# A minibinder against a CPA1 family antiporter

The target is a CPA1 family monovalent cation:H+ antiporter.

Target sequence: MAFGRTSPRDLPLFADLSGREIKDIFRAGEEVSVPAGWSLILEQTPPDAAYLILAGTASVRVKGEEIAELGPGDIAGEVAVRQNRLRTATVTARSRLQLLHFTREKFDDLTTRLPNFRDAIDATIAERRGPQPNA

Starting minibinder: MNMAAEFHVGLVLARGAHAVIVRGKDPALKEEVRQQAVMALRYMIDLVREGGASIASEESKRTLRDMYRESAGLDPRFDDVVRLLRELVRLVNN

Predicted complex (target, then binder):
């Protein structure tokens, strides 16, 4: 059942992760729900959080133009956090979102301690870098 | 549902928007983030009114006080943000 529920093994990001790694990720993050219309990430702001989408969808906009849509299993905000750079895009909830929220510090700790998680994130980001505007 | 977690996410969003308002140089971006700050601050106020001041951690309370202090001298067009921030600081400190 997909509506209102999340199965860690069903998310694409977790396909090659162990049950222990998935448990560590959920323990480090905080489950939250936010309403449609919220901007989780604002361009030109410091990278102080990353979000794993558990349910719902979000838009990615650069200078007002939507360039992508994020859904369950996608991570928002990872690139700016890992590169320690200002946000280059705005991410806005298109629907009510169920999220796993990570502070910058906890996200950095996870990606350092869990190389399979880091590799899964990198693979997800690489898949989204096909034909693209500069983000 | 975790009201404390929702409050914290609201604070992250409000703090980001506030930083652009205080330190940003692009007037069009400042206007966009003003509306986001207002929305986030109002939501956080509603959460505190429903769930009490305890949903804000001591770190969050300090962050909000710092944001309010940093709002001194802002252009009056941001008075709505400053008023909401002041009210939120008052609510979380009882």

The structures and binding effects described here may be plausible, but all were computed and none was measured.

## Helix 2 and target R61

The first step made the change E32L in helix 2 of the starting binder, where the glutamate formed a salt bridge with R61 on a target strand. Predicted binding was reduced, and the starting design remained the parent. The variant could not be placed reliably on the target. Leucine cannot pair with arginine's positive charge, so loss of the salt bridge was the likely cause.

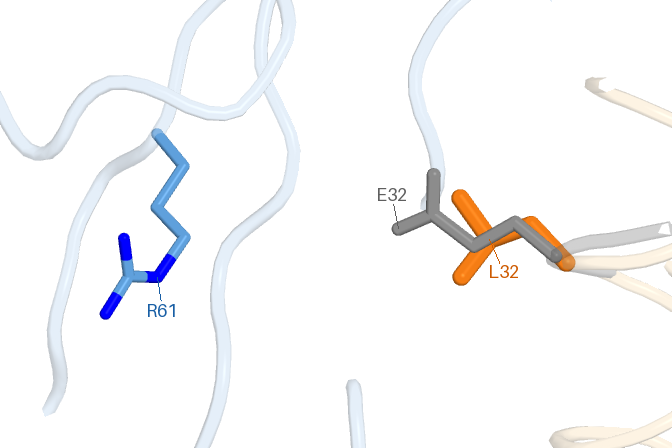
E32L beside target R61, with the old side chain in gray, the new one in orange and the target in blue. Dashes in these pictures mark polar contacts in a single prediction; the description keeps to bonds found in a majority of the models.

## Helix 1 along the target's V32 strand and W38 loop

Binder L13, in helix 1, rested against the target loop residues W38 and L40. With L13M, predicted binding was essentially unchanged. Methionine kept both contacts and also reached target V34, suggesting that a flexible nonpolar chain could stand in for leucine without offering an advantage.

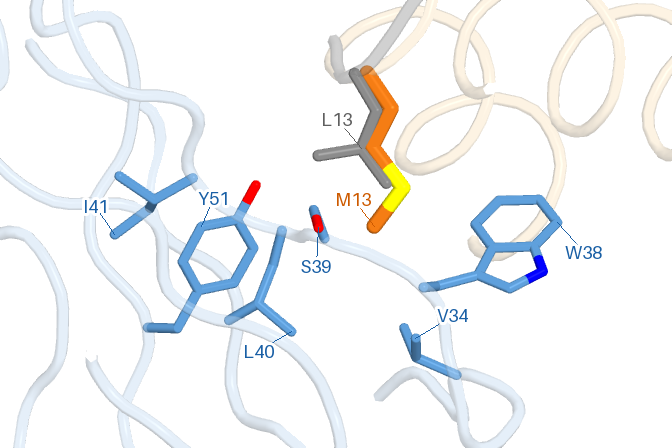
L13M among target V34, W38, L40 and Y51.

G10R put a long side chain where the binder's glycine had only grazed target W38. Predicted affinity stayed about level. The arginine hydrogen-bonded to the backbone of target S33 and lay against V34 and W38, while binder Q36 picked up target S39. The cost of immobilizing so flexible a chain may have offset these contacts.

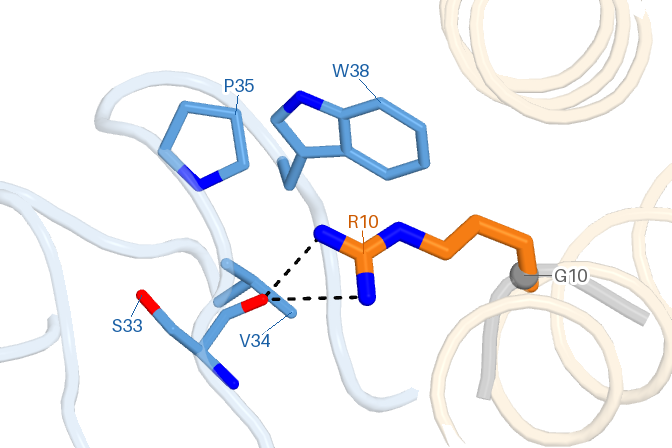
G10R with target S33, V34, P35 and W38.

The next step, L13E, replaced the binder leucine lying on target W38 and L40 with an acid. Predicted affinity fell, and no dependable binding arrangement emerged. A carboxylate is costly to remove from water, which probably made it a poor partner for these hydrophobic residues.

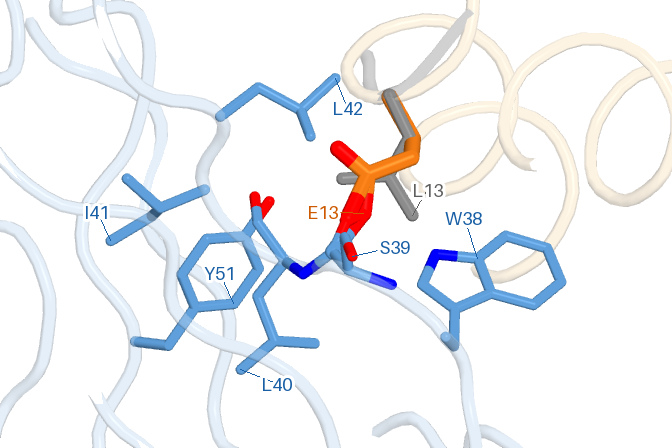
L13E near target W38, L40, L42 and Y51.

V9I added a carbon to the binder valine that contacted the target strand residues V32 and H101. The change made no appreciable difference to predicted binding. Isoleucine touched the same pair, and binder Q36 gained a contact with target S39. The site apparently tolerated the extra bulk without rewarding it.

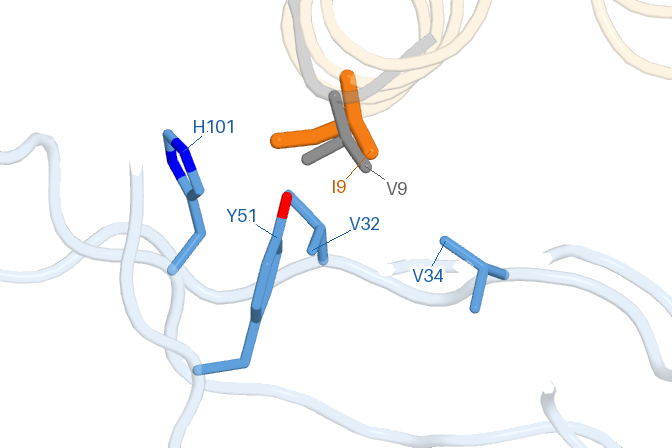
V9I with target V32, V34, Y51 and H101.

L13Y exchanged the binder's leucine against target W38 and L40 for an aromatic residue. This change was expected to reduce affinity. The modelled complex was too uncertain to assign contacts, but a rigid ring may have fitted poorly where leucine and methionine could adapt.

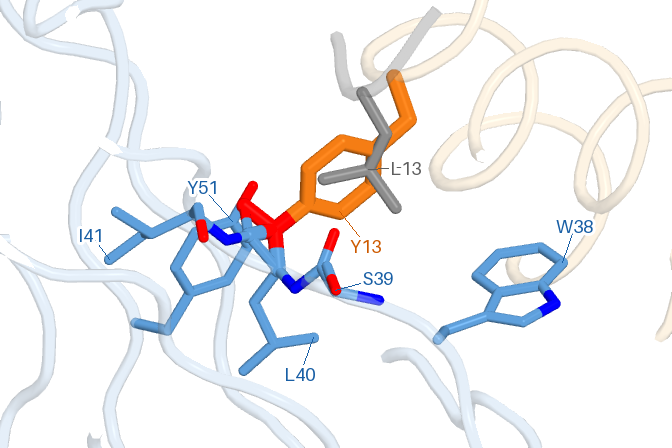
L13Y near target W38, S39, L40 and Y51.

Binder E6 made only marginal contact with target V32 and S33, and E6D shortened it while keeping its charge. Predicted binding was about the same. Aspartate formed a hydrogen bond to the backbone of target S33, though any benefit may have been spent on partly burying its charge.

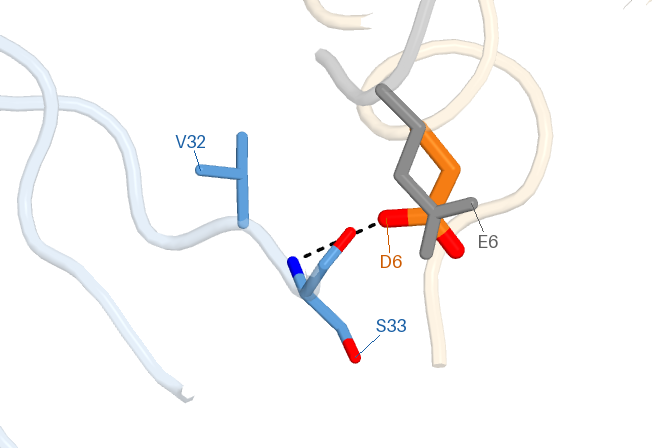
E6D beside target V32 and S33.

V9S substituted a small polar residue for the binder valine on target V32 and H101. Predicted affinity held roughly steady. The binder shifted, with serine touching target V32 and S33 and hydrogen-bonding to the S33 backbone. Binder L13, E32 and Q36 gained contacts with target V34, L42 and S39, respectively, which perhaps compensated for the loss of H101.

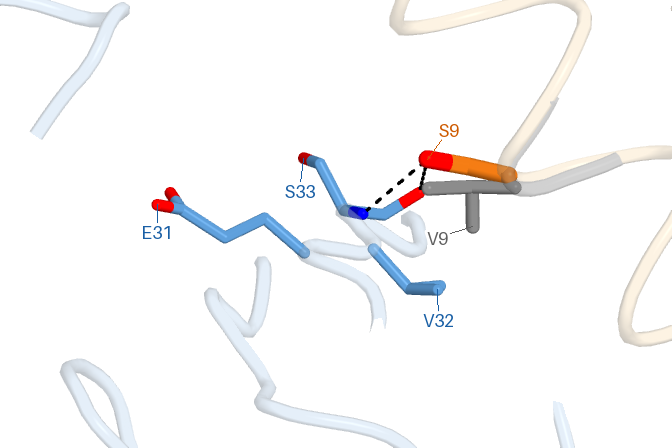
V9S with target E31, V32 and S33, the old binder superimposed on the new pose.

## Helix 2 beside target G37 and W38

M39K introduced a positive charge where the binder's methionine leaned on target W38. It left predicted binding effectively unchanged. Lysine traded that packing for a hydrogen bond to the backbone of target G37, seemingly an even exchange.

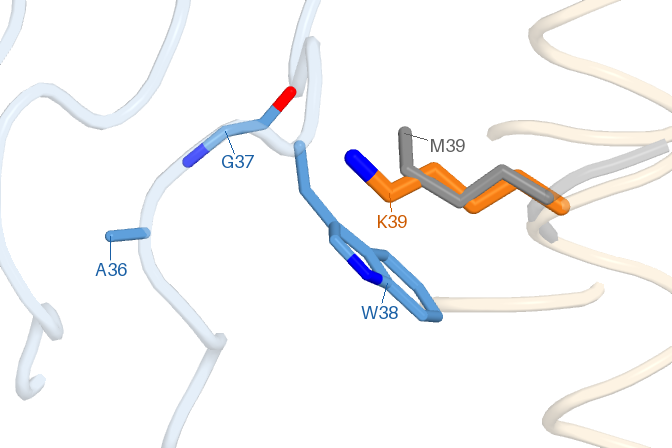
M39K beside target A36, G37 and W38.

## Helix 1 and the target loop around T45

At binder G16, which just brushed target T45, the change was G16H. Predicted affinity showed no clear movement, so the parent was still the starting design. Histidine met target T45 and D48 and hydrogen-bonded to D48, while binder Q36 and M39 gained target S39 and G37, respectively. The added contacts did not explain the neutral result.

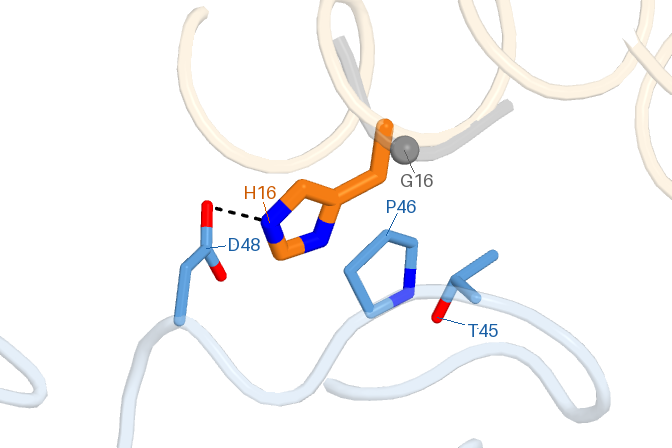
G16H with target T45, P46 and D48.

A19Y enlarged a binder alanine that had no consistent contact with the target. Predicted binding was improved, and this variant became the parent. The tyrosine reached target P46. Aromatic rings often stack favorably on proline, and this one probably bridged a gap that alanine was too short to cross.

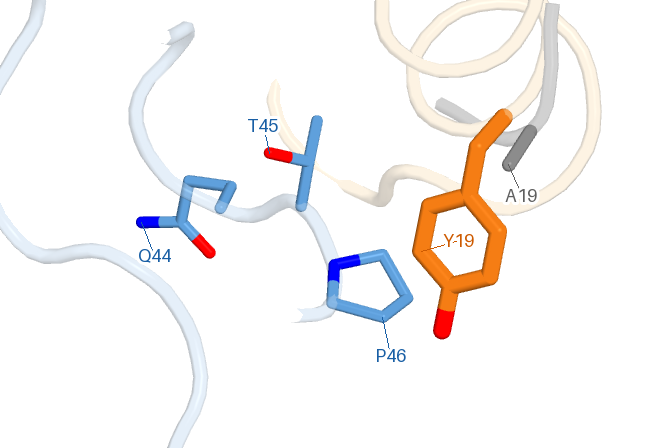
A19Y with target Q44, T45 and P46.

## Helix 3 and the start of helix 1

K61R swapped one basic residue for another in binder helix 3, at a position with no lasting target contact. Predicted binding was much the same as the parent's, and the change was not kept. Arginine likewise found no stable partner, probably because it lay outside the interface. Elsewhere, binder Y19 gained target T45 and binder L29 lost target Q44.

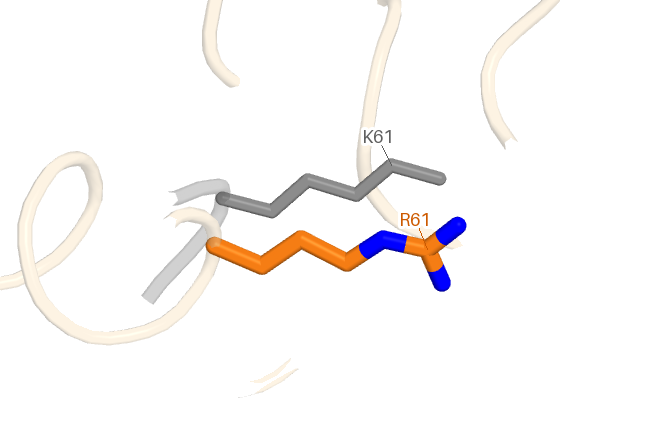
K61R in the binder, with no target residue near enough to draw.

In the parent, binder A5 sat against E30 on a target strand. When A5H was made, predicted affinity fell, and alanine was retained. Histidine still touched target E30, so the contacts gave no clear explanation, although the ring may have been too bulky for the space.

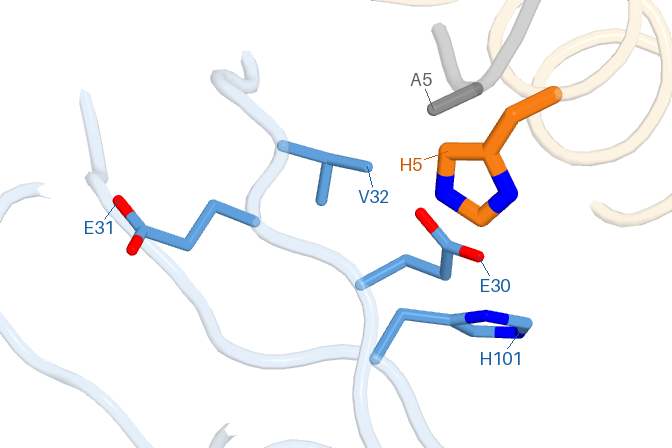
A5H near target E30, E31, V32 and H101.

## Helix 1 facing target L42 to T45

V20L lengthened a binder side chain that only skimmed target E43, Q44 and T45. Predicted affinity rose, and the change joined A19Y in the parent. Leucine settled against target L42, Q44 and T45, its longer reach probably allowing closer nonpolar packing on the loop.

Other adjustments may have contributed. Binder Y19 gained target T45, and binder Q36 contacted target W38 and hydrogen-bonded to the G37 backbone. Binder L29 and A40 lost their packing against target Q44 and W38, respectively.

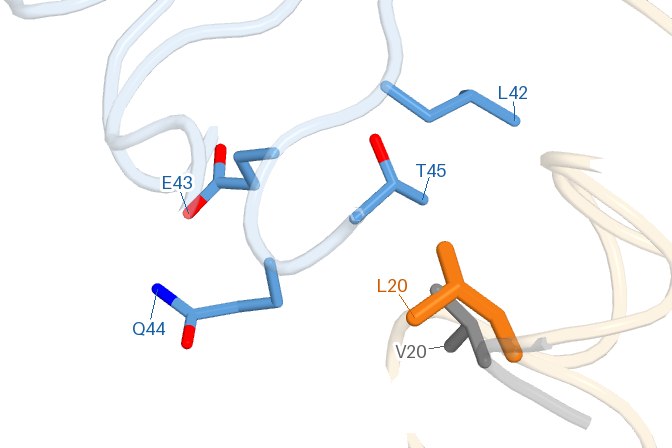
V20L with target L42, E43, Q44 and T45.

## Helix 1 and the backbone of target S33

E6Q turned the binder glutamate, still in faint contact with target V32 and S33, into a neutral amide of the same length. Predicted binding was greatly improved, and the change was carried forward. Glutamine lay against target V32 and hydrogen-bonded to the S33 backbone.

Aspartate had also bonded to that backbone in an earlier parent, to no clear effect, so a hydrogen bond alone seemed insufficient. Glutamine probably gained by combining it with packing and having no charge to bury. Its amide can also both donate and accept hydrogen bonds, which suits an exposed strand backbone.

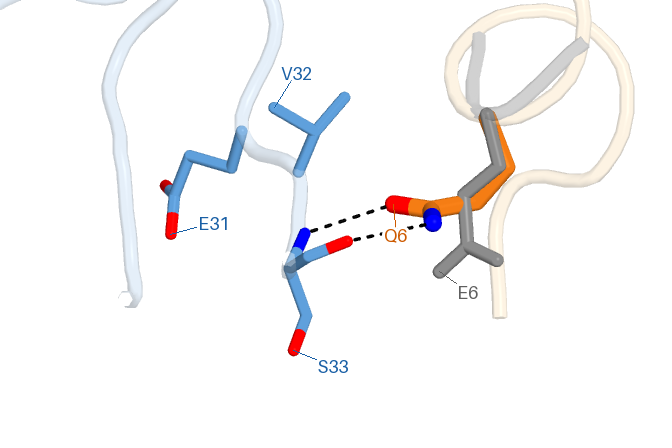
E6Q beside target E31, V32 and S33.

## Helices 1 and 2 around target W38

L13F placed a phenyl ring where the binder's leucine now contacted target W38, S39 and L40. Predicted affinity fell sharply, and leucine stayed. Phenylalanine touched target V34, W38, L40 and Y51, but reaching more residues need not mean fitting better. Together with the tyrosine and methionine variants, this suggested that the site disfavored a broad, rigid ring even without a hydroxyl group.

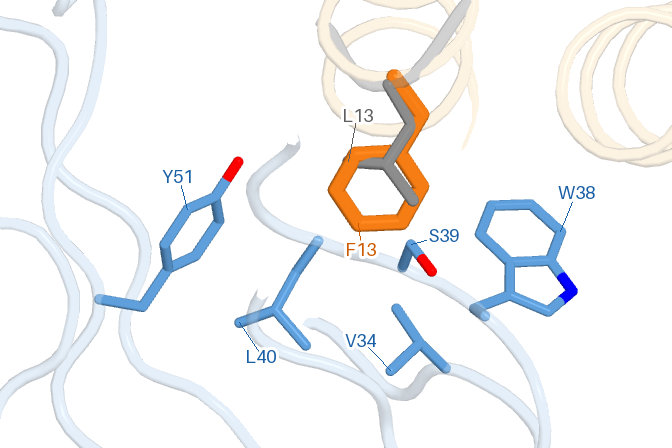
L13F among target V34, W38, S39, L40 and Y51.

In helix 2, A40V added two methyl groups to a binder alanine that scarcely reached target W38. The change was expected to enhance affinity and was adopted. Valine packed against the tryptophan, while binder Q36 lost its hydrogen bond to the backbone of target G37. Filling a small hydrophobic gap beside the ring likely outweighed that loss.

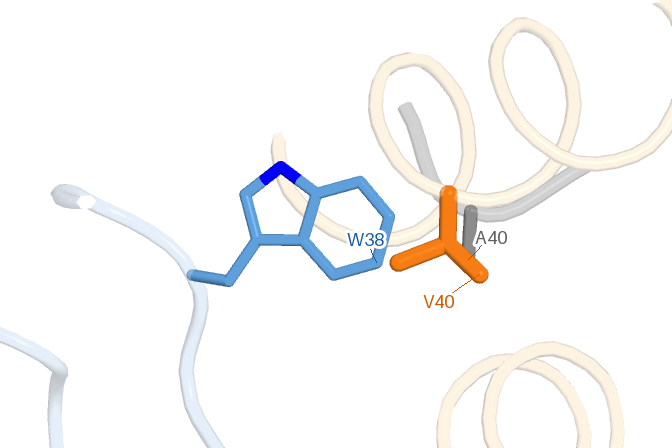
A40V beside target W38.

## The interface as a whole

The best design of the series carried E6Q, A19Y, V20L and A40V, and its predicted binding was greatly improved over the starting design's. Its interface was modelled with confidence.

Final minibinder: MNMAAQFHVGLVLARGAHYLIVRGKDPALKEEVRQQAVMVLRYMIDLVREGGASIASEESKRTLRDMYRESAGLDPRFDDVVRLLRELVRLVNN

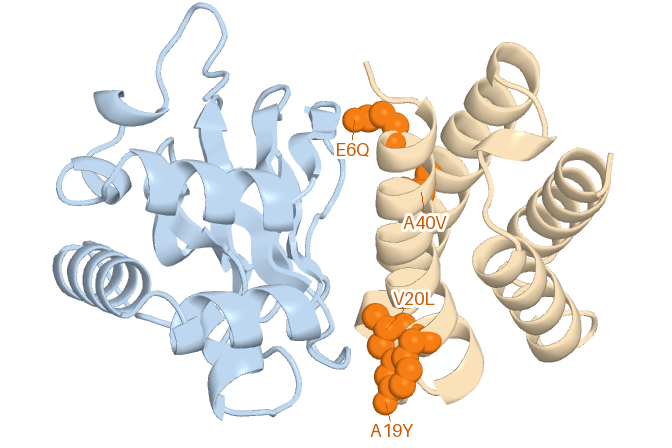
The final complex, with the target in pale blue, the binder in pale orange and the side chains that differ from the start as orange spheres.

Along the target's strands, the predictions favor a neutral glutamine at binder position 6, packed against target V32 and bonded to the S33 backbone. They prefer alanine to histidine at position 5, beside target E30. Position 9, by target V32 and H101, is more permissive, accepting valine, isoleucine or, with a shift in pose, serine. Binder E32 is best kept as the acidic partner of target R61.

On the target's loops, they favor nonpolar surfaces of matching size: tyrosine at binder position 19 against target T45 and P46, leucine at 20 against L42, Q44 and T45, and leucine or methionine at 13 against W38 and L40. Helix 2 covers target W38 with M39, V40 and Y43, where valine is preferred to alanine at 40 and lysine is tolerated at 39. Binder Q36 bonds to the backbone of target S39, though neither it nor Y43 was varied.

The predictions argue most consistently against an aromatic ring at binder position 13, and also against an acid there, histidine at 5 or leucine at 32. Added contacts alone, as at binder positions 10 and 16, are no assurance of higher predicted affinity.